Designing a minibinder against citrate (pro-3S)-lyase

The target was a bacterial citrate (pro-3S)-lyase, possibly a single domain of it.

Target sequence: MRPVRSMLYVPGNSPGMLQHCATFGADSVLLDLEDAVALSEKDAARDLVCEMLKVLDFGSVVVTVRVNGADTEFFQEDLRAVVPLRPHAVRIPKCSSPEDVILADRLMGRIEEEHGLPVGSVRIHAMLETARGVVNALEIGRSSPRVEALTLGGQDLTADMGVSKTREGWELFVARSQVALAARSLGLQALDTVWADVDDHQGLYEEARRVVGLGFTGKAAIHPSQIEWIHRAFVPELSEVERARRIVDAACRAHAEGKGVVSVDGRMVDAPVVRRAENTLRLWEMGEVEGL

Starting binder: LRYLLDDDDDDDDNDEESIRLIEQVDRINDGEIDDLEDILDILRTVFERFRHNPRVLRTLIIYILWGIMRVLRRQERAAR

The predicted pose of the binder on its target:
């Protein structure tokens, strides 16, 4: 699977951003019907996003739609309109328990059946933005086979915890670590929260480097100018790239020779080690193509 | 939307009529023009004016479509 280092937030009520969202170099886009859209526009924004899903060519860009939460009157209609159009995933906001995911999973399954789609065709990104949701991250992540990512909503989370966001991000360290552990233990993506100061690219880069070090696989962008800096944070160290090449080369030679188990630098090389090495090489290649 | 005229080598798209139409589409998006018949009249005029410039036409149609969607949903909510 191709790495998703960046997810560009795109307001569902913005024809200009929607029309061009796949051209800014992000690995994925989040078409947002939730917080980016005023209450009075949520139904029309649904219509606009659905028409854009039908007519735009997103190319290789992964498309996710954030629907309104189950506590709103828009939840069911958002899913009924969006799921048949087969975005890669829907993002479910404010997941605090596995029941929040199970509710969406069941409705999506009925919609898929009604439209002749295989059940599970559309994936789920579960957004964790309450203290309860972070504490339940593992249970949320394993609550449905549709779940492929756990995403952190830092602004709402800090409000829920009664703390202030800082540049150093100490207030989010435990939450980030718990989300990353839960996601990585289940083989899911871990997507970090936005960096709100669009003009502070250095702060964005520093935060992105920190969350890469915690095991996050991607980070949200709220402006196209942030994409390059997020991608720079994911460029692997050269020594990691060199080791990954040795691991992949050894695995390829062993496969060609019919060997089952391979050792590199005195360590066993199995399928998870090879997949990690392949991912490192892919990240390196993507950075080279982008001149990072 | 005025920027759509900046990339056009044909001066016909930069005349006063084209600028006025672009401004009307902006007013649709600002909510200042919200009568469906007025919006549809603007759509017809935009199509006739820009039919030979597909990049500009496509963008303007999408913004007008957004305006229409908002009007129709408002009417639906009012009808219950």
């Amino acid at each position: 699977m191709r790495p998703v280092r960046s997810m560009l937030y795109v307001p569902g009520n913005s024809p200009g951003m929607l029309q061009h969202c796949a051209t800014f170099g992000a690995d994925s886009v989040l078409l947002d019907l939730e917080d980016a859209v005023a209450l009075s526009e949520k139904d029309a924004a649904r219509d606009l996003v659905c028409e854009m899903l039908k007519v735009l060519d997103f190319g290789s860009v992964v498309v996710t739609v954030r629907v309104n939460g189950a506590d709103t009157e828009f939840f069911q209609e958002d899913l009924r309109a969006v799921v048949p159009l087969r975005p890669h995933a829907v993002r479910i906001p404010k997941c605090s328990s596995p029941e929040d995911v199970i509710l969406a999973d069941r409705l999506m399954g009925r919609i898929e059946e009604e439209h002749g789609l295989p059940v599970g065709s559309v994936r789920i990104h579960a957004m964790l933005e309450t203290a309860r949701g972070v504490v339940n991250a593992l249970e949320i992540g394993r609550s449905s086979p549709r779940v492929e990512a756990l995403t952190l909503g830092g602004q709402d989370l800090t409000a829920d915890m009664g703390v202030s966001k800082t540049r150093e991000g100490w207030e989010l360290f435990v939450a980030r670590s718990q989300v990353a552990l839960a996601a990585r233990s289940l083989g899911l993506q871990a997507l970090d929260t936005v960096w709100a100061d669009v003009d502070d690219h250095q702060g964005l880069y520093e935060e992105a480097r920190r969350v890469v070090g915690l095991g996050f696989t991607g980070k949200a962008a709220i402006h196209p100018s942030q994409i390059e800096w997020i991608h720079r944070a994911f460029v692997p160290e050269l020594s990691e790239v060199e080791r990954a090449r040795r691991i992949v080369d050894a695995a390829c030679r062993a496969h060609a020779e019919g060997k089952g188990v391979v050792s590199v630098d005195g360590r066993m090389v199995d399928a998870p080690v090879v997949r990690r090495a392949e991912n490192t090489l892919r990240l390196w290649e993507m950075g080279e193509v982008e001149g990072l | 939307l005025r920027y759509l005229l900046d990339d056009d080598d044909d001066d016909d798209d930069n005349d006063e009529e084209s600028i006025r139409l672009i401004e009307q589409v902006d007013r649709i998006n600002d909510g200042e023009i919200d009568d469906l018949e007025d919006i549809l009249d603007i759509l017809r005029t935009v199509f006739e004016r820009f039919r030979h410039n597909p990049r500009v036409l496509r963008t303007l149609i999408i913004y007008i479509l957004w305006g229409i969607m908002r009007v129709l949903r408002r009417q639906e909510r009012a009808a219950r």

All structures here were computer models, and every effect on binding was predicted from them rather than measured.

Trial 1 made the binder mutations V56I and M69L. Val56 had no lasting contact with the target, while Met69, on the binder's fourth helix, lay against the target's Asp47, Leu48 and Glu51. The variant ranked better and became the parent, the design on which further mutations were made. Ile56 stayed clear of the target. Leu69 kept Asp47 and Leu48, and the binder's Leu65 took over the contact with Glu51, although its Arg70 lost a salt bridge to the target's Glu41. Leucine is less flexible than methionine and may have fitted more neatly beside Leu48, but the credit could not be divided between the mutations.

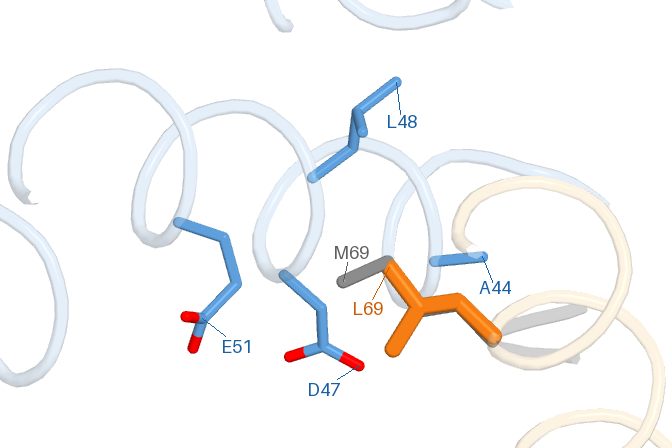
M69L is shown with target Ala44, Asp47, Leu48 and Glu51, with the old side chain in gray, the new one in orange and the target's residues in blue. Throughout, dashed lines are the polar contacts of just the one model drawn; the text goes by what most predictions agree on, which may be fewer bonds.

Trial 2 combined T59H, R70Y and R73K. In the parent, Thr59 grazed the target's Gln19, and Arg70 grazed Glu41 and Ala44. Arg73 rested against Asp43 and Ala44 and formed a salt bridge with Asp47, close to the like charge of the target's Arg46. This design ranked far worse. Tyr70 reached the target's Asn13, Pro15, Ala44 and Leu48 and hydrogen-bonded to Glu41, but His59 made no stable contact and Lys73 touched only Asp47, without the salt bridge. The whole binder shifted, and its Ile62 left Gln19 and Met52. The tyrosine's new contacts probably came at the expense of the original fit.

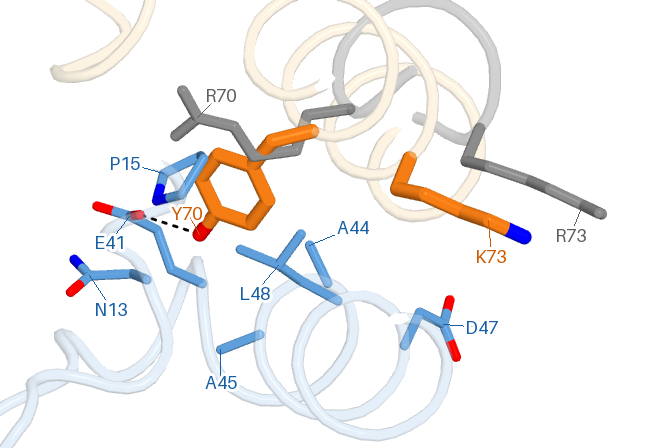
R70Y and R73K are shown with the old binder laid onto the new pose, beside target Asn13, Pro15, Glu41, Ala44, Asp47 and Leu48.

In trial 3 the mutations were Y63E and L69I. Tyr63 had covered the target's Pro15 and Gly16, and Leu69 its Asp47 and Leu48. The ranking was about the same, so the parent stayed. Glu63 still touched Pro15 and hydrogen-bonded to the backbone of Gly16, Ile69 added the target's Ala44, and the binder's Arg70 regained its salt bridge. Unless opposing effects cancelled, position 63 did not need a ring and position 69 accepted either branched hydrophobic side chain.

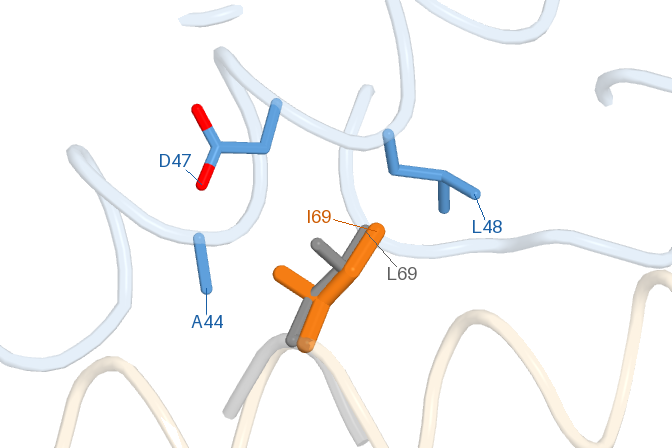
L69I is shown with target Ala44, Asp47 and Leu48.

Trial 4 introduced T59K, L65A and L69R where the binder had brushed the target's Gln19 and lain against Glu51, Asp47 and Leu48. The result ranked far worse. The model could not place the binder reliably, so there were no new contacts to read. Arginine might seem a good partner for Asp47, but it would also bring a charge beside Leu48, while alanine removed most of a neighboring hydrophobic side chain. Either change, or the lysine, could have been responsible.

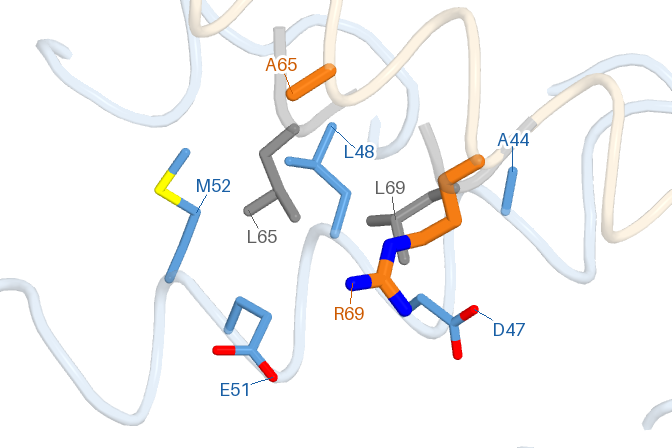
L69R and L65A are shown with target Ala44, Asp47, Leu48, Glu51 and Met52.

Y63F, L65E and R77Y made up trial 5. Tyr63 had sat over the target's Pro15 and Gly16, and Leu65 against Glu51. Arg77 had formed a salt bridge with the target's Asp43 and a hydrogen bond to the backbone of Ser40. The variant ranked far worse than the parent, and its position on the target was uncertain. Glu65 would put a negative charge next to Glu51, and Tyr77 could not replace the positive charge facing Asp43. Both seemed likelier causes than the loss of a hydroxyl at position 63.

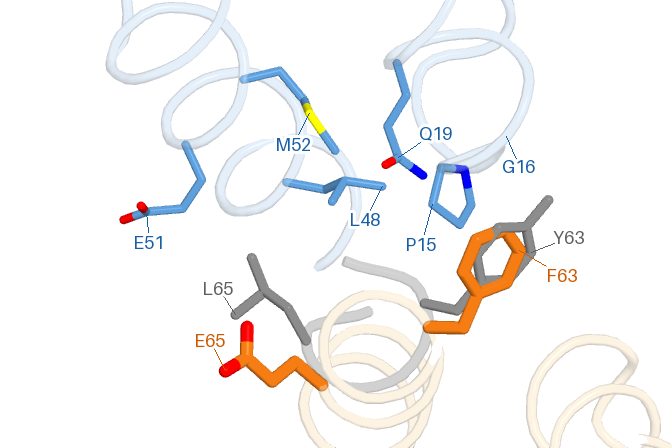
Y63F and L65E are shown with target Pro15, Gly16, Gln19, Leu48, Glu51 and Met52.

Trial 6 paired I62L with L69F. Ile62 had nestled among the target's Pro15, Gln19 and Met52, and Leu69 had met Asp47 and Leu48. The pair ranked far worse, with no dependable bound arrangement. Both sites remained hydrophobic, which suggested that shape mattered. Leucine branches farther from the backbone than isoleucine, and a phenyl ring may have been too bulky at position 69.

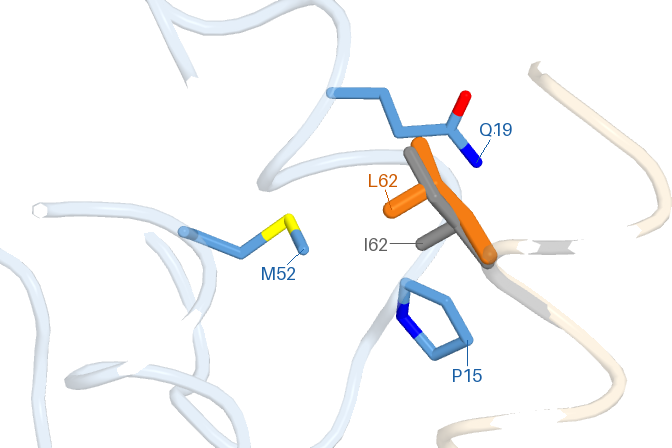
I62L is shown with the variant laid onto the earlier design's pose, beside target Pro15, Gln19 and Met52.

Trial 7 brought D6E, R55E and T59S. The binder's Asp6 and Arg55 had no regular target partner, and Thr59 only skimmed the target's Gln19. This combination ranked better, and all three mutations were carried forward. Ser59 hydrogen-bonded to Gln19, as Thr59 had in the starting design, and the binder's Arg70 again paired with the target's Glu41. Glu6 and Glu55 made no contacts. Losing threonine's methyl group may have let the hydroxyl align better, though the serine was not tested alone.

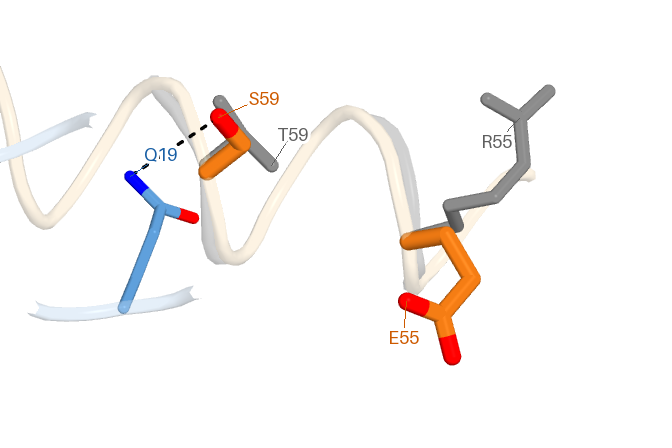
T59S and R55E are shown with target Gln19.

Trial 8 changed the binder's second helix with I22V, D26E and I28V, at positions that had no persistent contact with the target. The ranking hardly moved, and the parent was kept. The new residues also stayed off the target, as might be expected of conservative substitutions outside the interface.

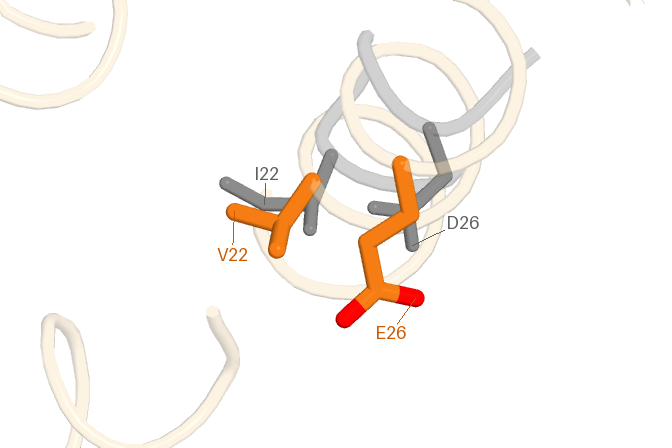
I22V and D26E are shown, with no target residue near enough to draw.

In trial 9, I28V was joined by E48R on the third helix. Neither Ile28 nor Glu48 of the binder had engaged the target. The design ranked about level with the parent and was not adopted. Val28 and Arg48 found no partners either, so this charge reversal was probably too remote to matter.

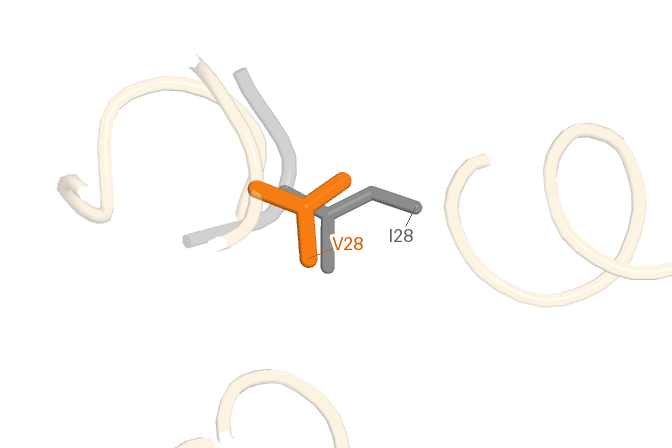
I28V is shown, with no target residue within drawing range.

Trial 10 tested I62L and L65I. Ile62 had contacted the target's Pro15, Gln19 and Met52, and Leu65 its Glu51. The exchange ranked worse. Leu62 retained only Gln19 and Ile65 lost hold of the target, and a new hydrogen bond from the binder's Tyr63 to the Gly16 backbone did not compensate. Leucine and isoleucine have the same atoms, so the lost contacts pointed to where each side chain branches. This also made Leu62 a plausible contributor to the result of trial 6.

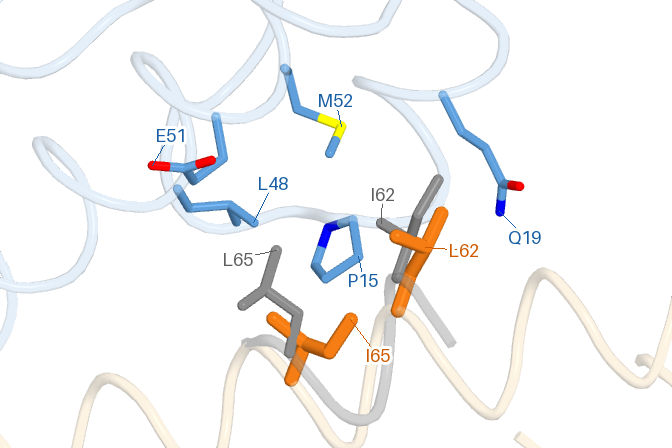
I62L and L65I are shown with target Pro15, Gln19, Leu48, Glu51 and Met52.

Trial 11 applied I62S, L69N and R73Q. Ile62 had supplied the contact with the target's Pro15, Gln19 and Met52, Leu69 that with Asp47 and Leu48, and Arg73 the salt bridge to Asp47. Far worse was how this variant ranked, and the model settled on no trustworthy placement. The likely reason was that neutral polar side chains could neither cover the nonpolar surface nor complement the target's acids.

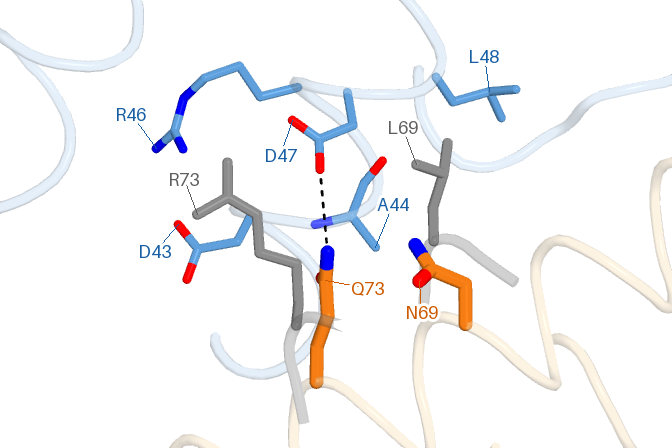
R73Q and L69N are shown with target Asp43, Ala44, Arg46, Asp47 and Leu48.

Trial 12 consisted of N29G, R58V and L65Q. Asn29 had lightly touched the target's Pro15, Arg58 had brushed Val55 and Leu56, and Leu65 had leaned on Glu51. These mutations ranked worse than the parent. Gly29 and Val58 no longer reached the target, while Gln65 still met Glu51. The cost may have come from the lost peripheral contacts, from glycine loosening the second helix, or from a polar side chain replacing leucine.

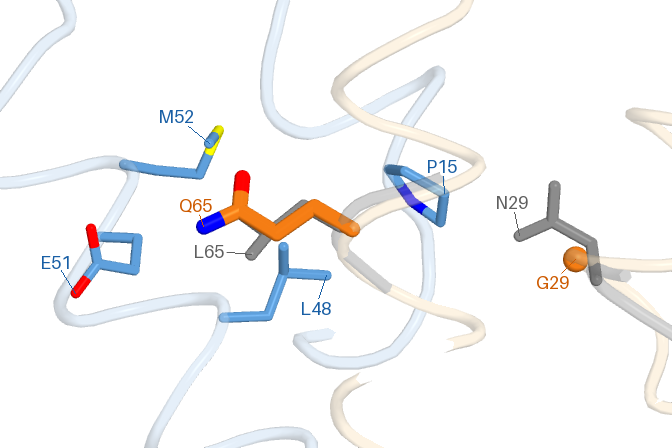
L65Q and N29G are shown with target Pro15, Leu48, Glu51 and Met52.

For trial 13 the binder received N29L, R70Q and R73Q. Asn29 had been at the edge of the target's Pro15, and Arg70 and Arg73 had formed salt bridges with Glu41 and Asp47. It ranked far worse and could not be positioned with confidence. Glutamine can hydrogen-bond but carries no charge, so the loss of both salt bridges was the simplest explanation, although Leu29 may have contributed.

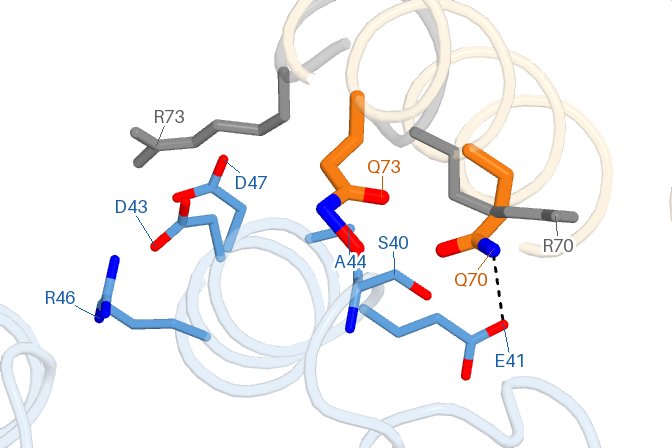
R73Q and R70Q are shown with target Ser40, Glu41, Asp43, Ala44, Arg46 and Asp47.

Trial 14 put I28V together with R44E. The binder's Ile28 and Arg44 both lay outside the interface. The ranking was essentially unchanged, and the parent remained. Neither replacement reached the target, and Val28 had now appeared in three variants without a clear effect.

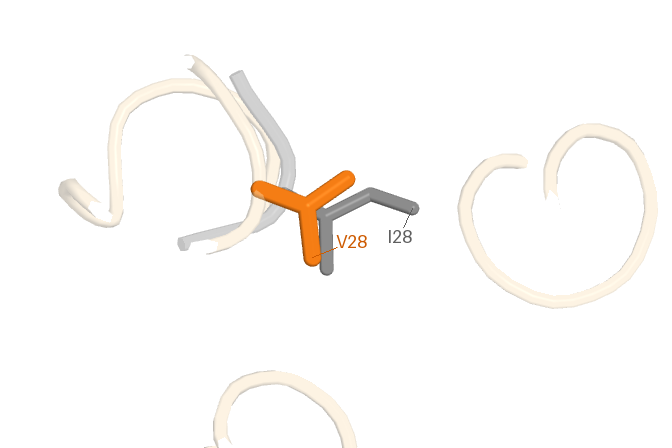
I28V is shown, with no target residue close enough to appear.

Trial 15 made D13V in a binder loop and D41A and L43R in its third helix. None of the original residues had held a contact with the target. The variant ranked better and became the new parent. The replacements made no target contacts either, so the interface did not explain the gain. Removing two acids and adding an arginine made this very acidic binder less negative, which might have helped near an acidic site, but that remained a conjecture.

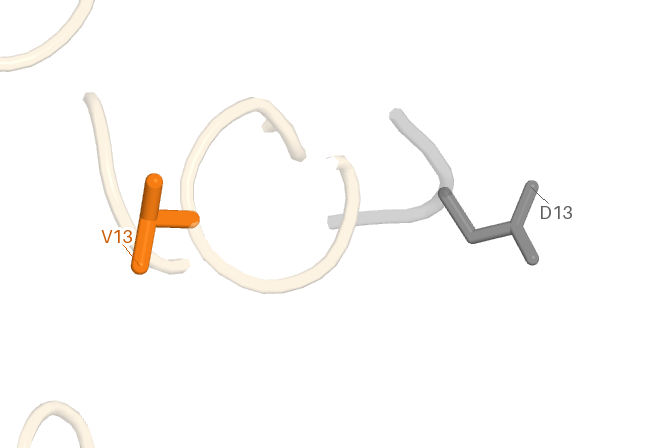
D13V is shown with the old binder laid onto the new pose and no target residue near enough to draw.

Trial 16 used R58I, Y63M and R77Y. Arg58 had grazed the target's Val55 and Leu56, Tyr63 had covered Pro15 and Gly16, and Arg77 had bonded to Ser40 and Asp43. The design ranked worse. Met63 preserved the tyrosine's contacts, whereas Ile58 and Tyr77 made none that lasted. Losing the salt bridge and hydrogen bond of Arg77 was the most likely cause, consistent with trial 5, though it was not isolated.

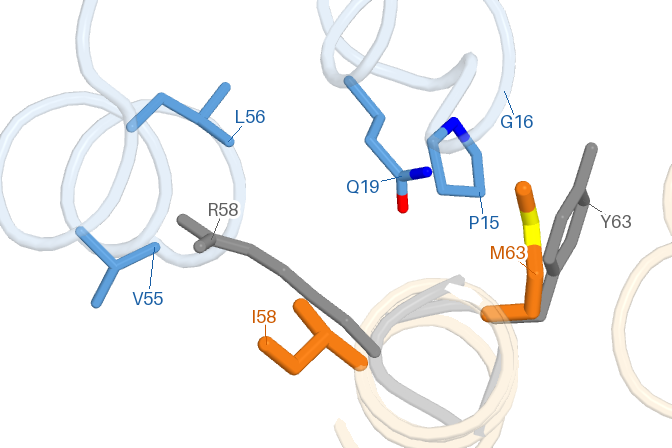
Y63M and R58I are shown with target Pro15, Gly16, Gln19, Val55 and Leu56.

Trial 17 combined L65T and R73K. Leu65 now lay against the target's Leu48 as well as Glu51, and Arg73 touched Asp43 and Ala44 while pairing with Asp47. Against the parent, this ranked worse. Lys73 kept those contacts, including the salt bridge, but Thr65 fell out of contact and the binder's Arg70 lost its bridge to Glu41. The shorter, more polar threonine was the stronger suspect, though lysine may also have been an imperfect substitute.

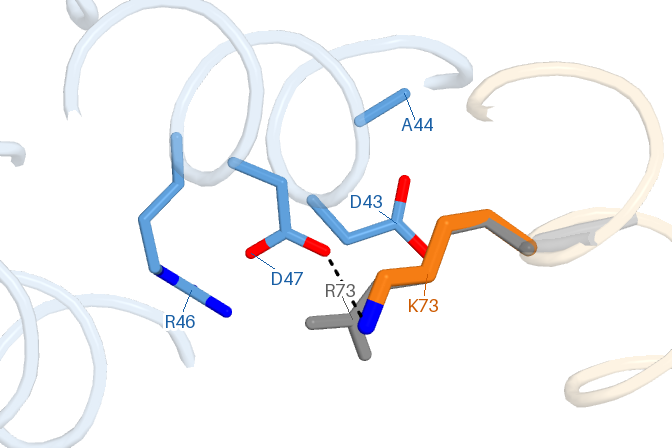
R73K is shown with target Asp43, Ala44, Arg46 and Asp47.

The best design was therefore the one from trial 15, carrying D6E, D13V, D41A, L43R, R55E, V56I, T59S and M69L. It ranked far better than the start, and its interface was predicted with confidence.

Final binder: LRYLLEDDDDDDVNDEESIRLIEQVDRINDGEIDDLEDILAIRRTVFERFRHNPEILRSLIIYILWGILRVLRRQERAAR

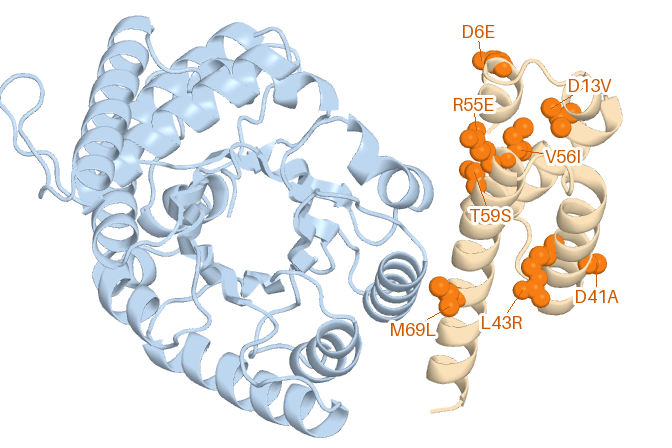
The final complex is shown with the target in pale blue, the binder in pale orange and the side chains that differ from the start as orange spheres.

The predictions favored a binder that presented one helix with a hydrophobic middle and a positively charged end. In the middle, they favored Ile62 against the target's Pro15, Gln19 and Met52, Leu65 against Leu48 and Glu51, and leucine or isoleucine at position 69 against Asp47 and Leu48. The binder's Trp66 spanned the target's Asn13, Pro15, Glu41, Ala44, Ala45 and Leu48 and looked central, but it was never mutated. A small hydroxyl side chain at position 59 suited the target's Gln19, while position 63, over Pro15 and Gly16, seemed more tolerant. At the charged end, the predictions favored arginines at binder positions 70, 73 and 77, facing the target's Glu41, Asp47 and Asp43.

They disfavored variants that replaced Ile62 or Leu65, even with an isomer, that put an aromatic, polar or charged residue at position 69 or a long side chain at position 59, or that gave up one of those arginines. Since every trial changed several residues at once, these preferences were inferences from combinations, and none was a measurement of binding.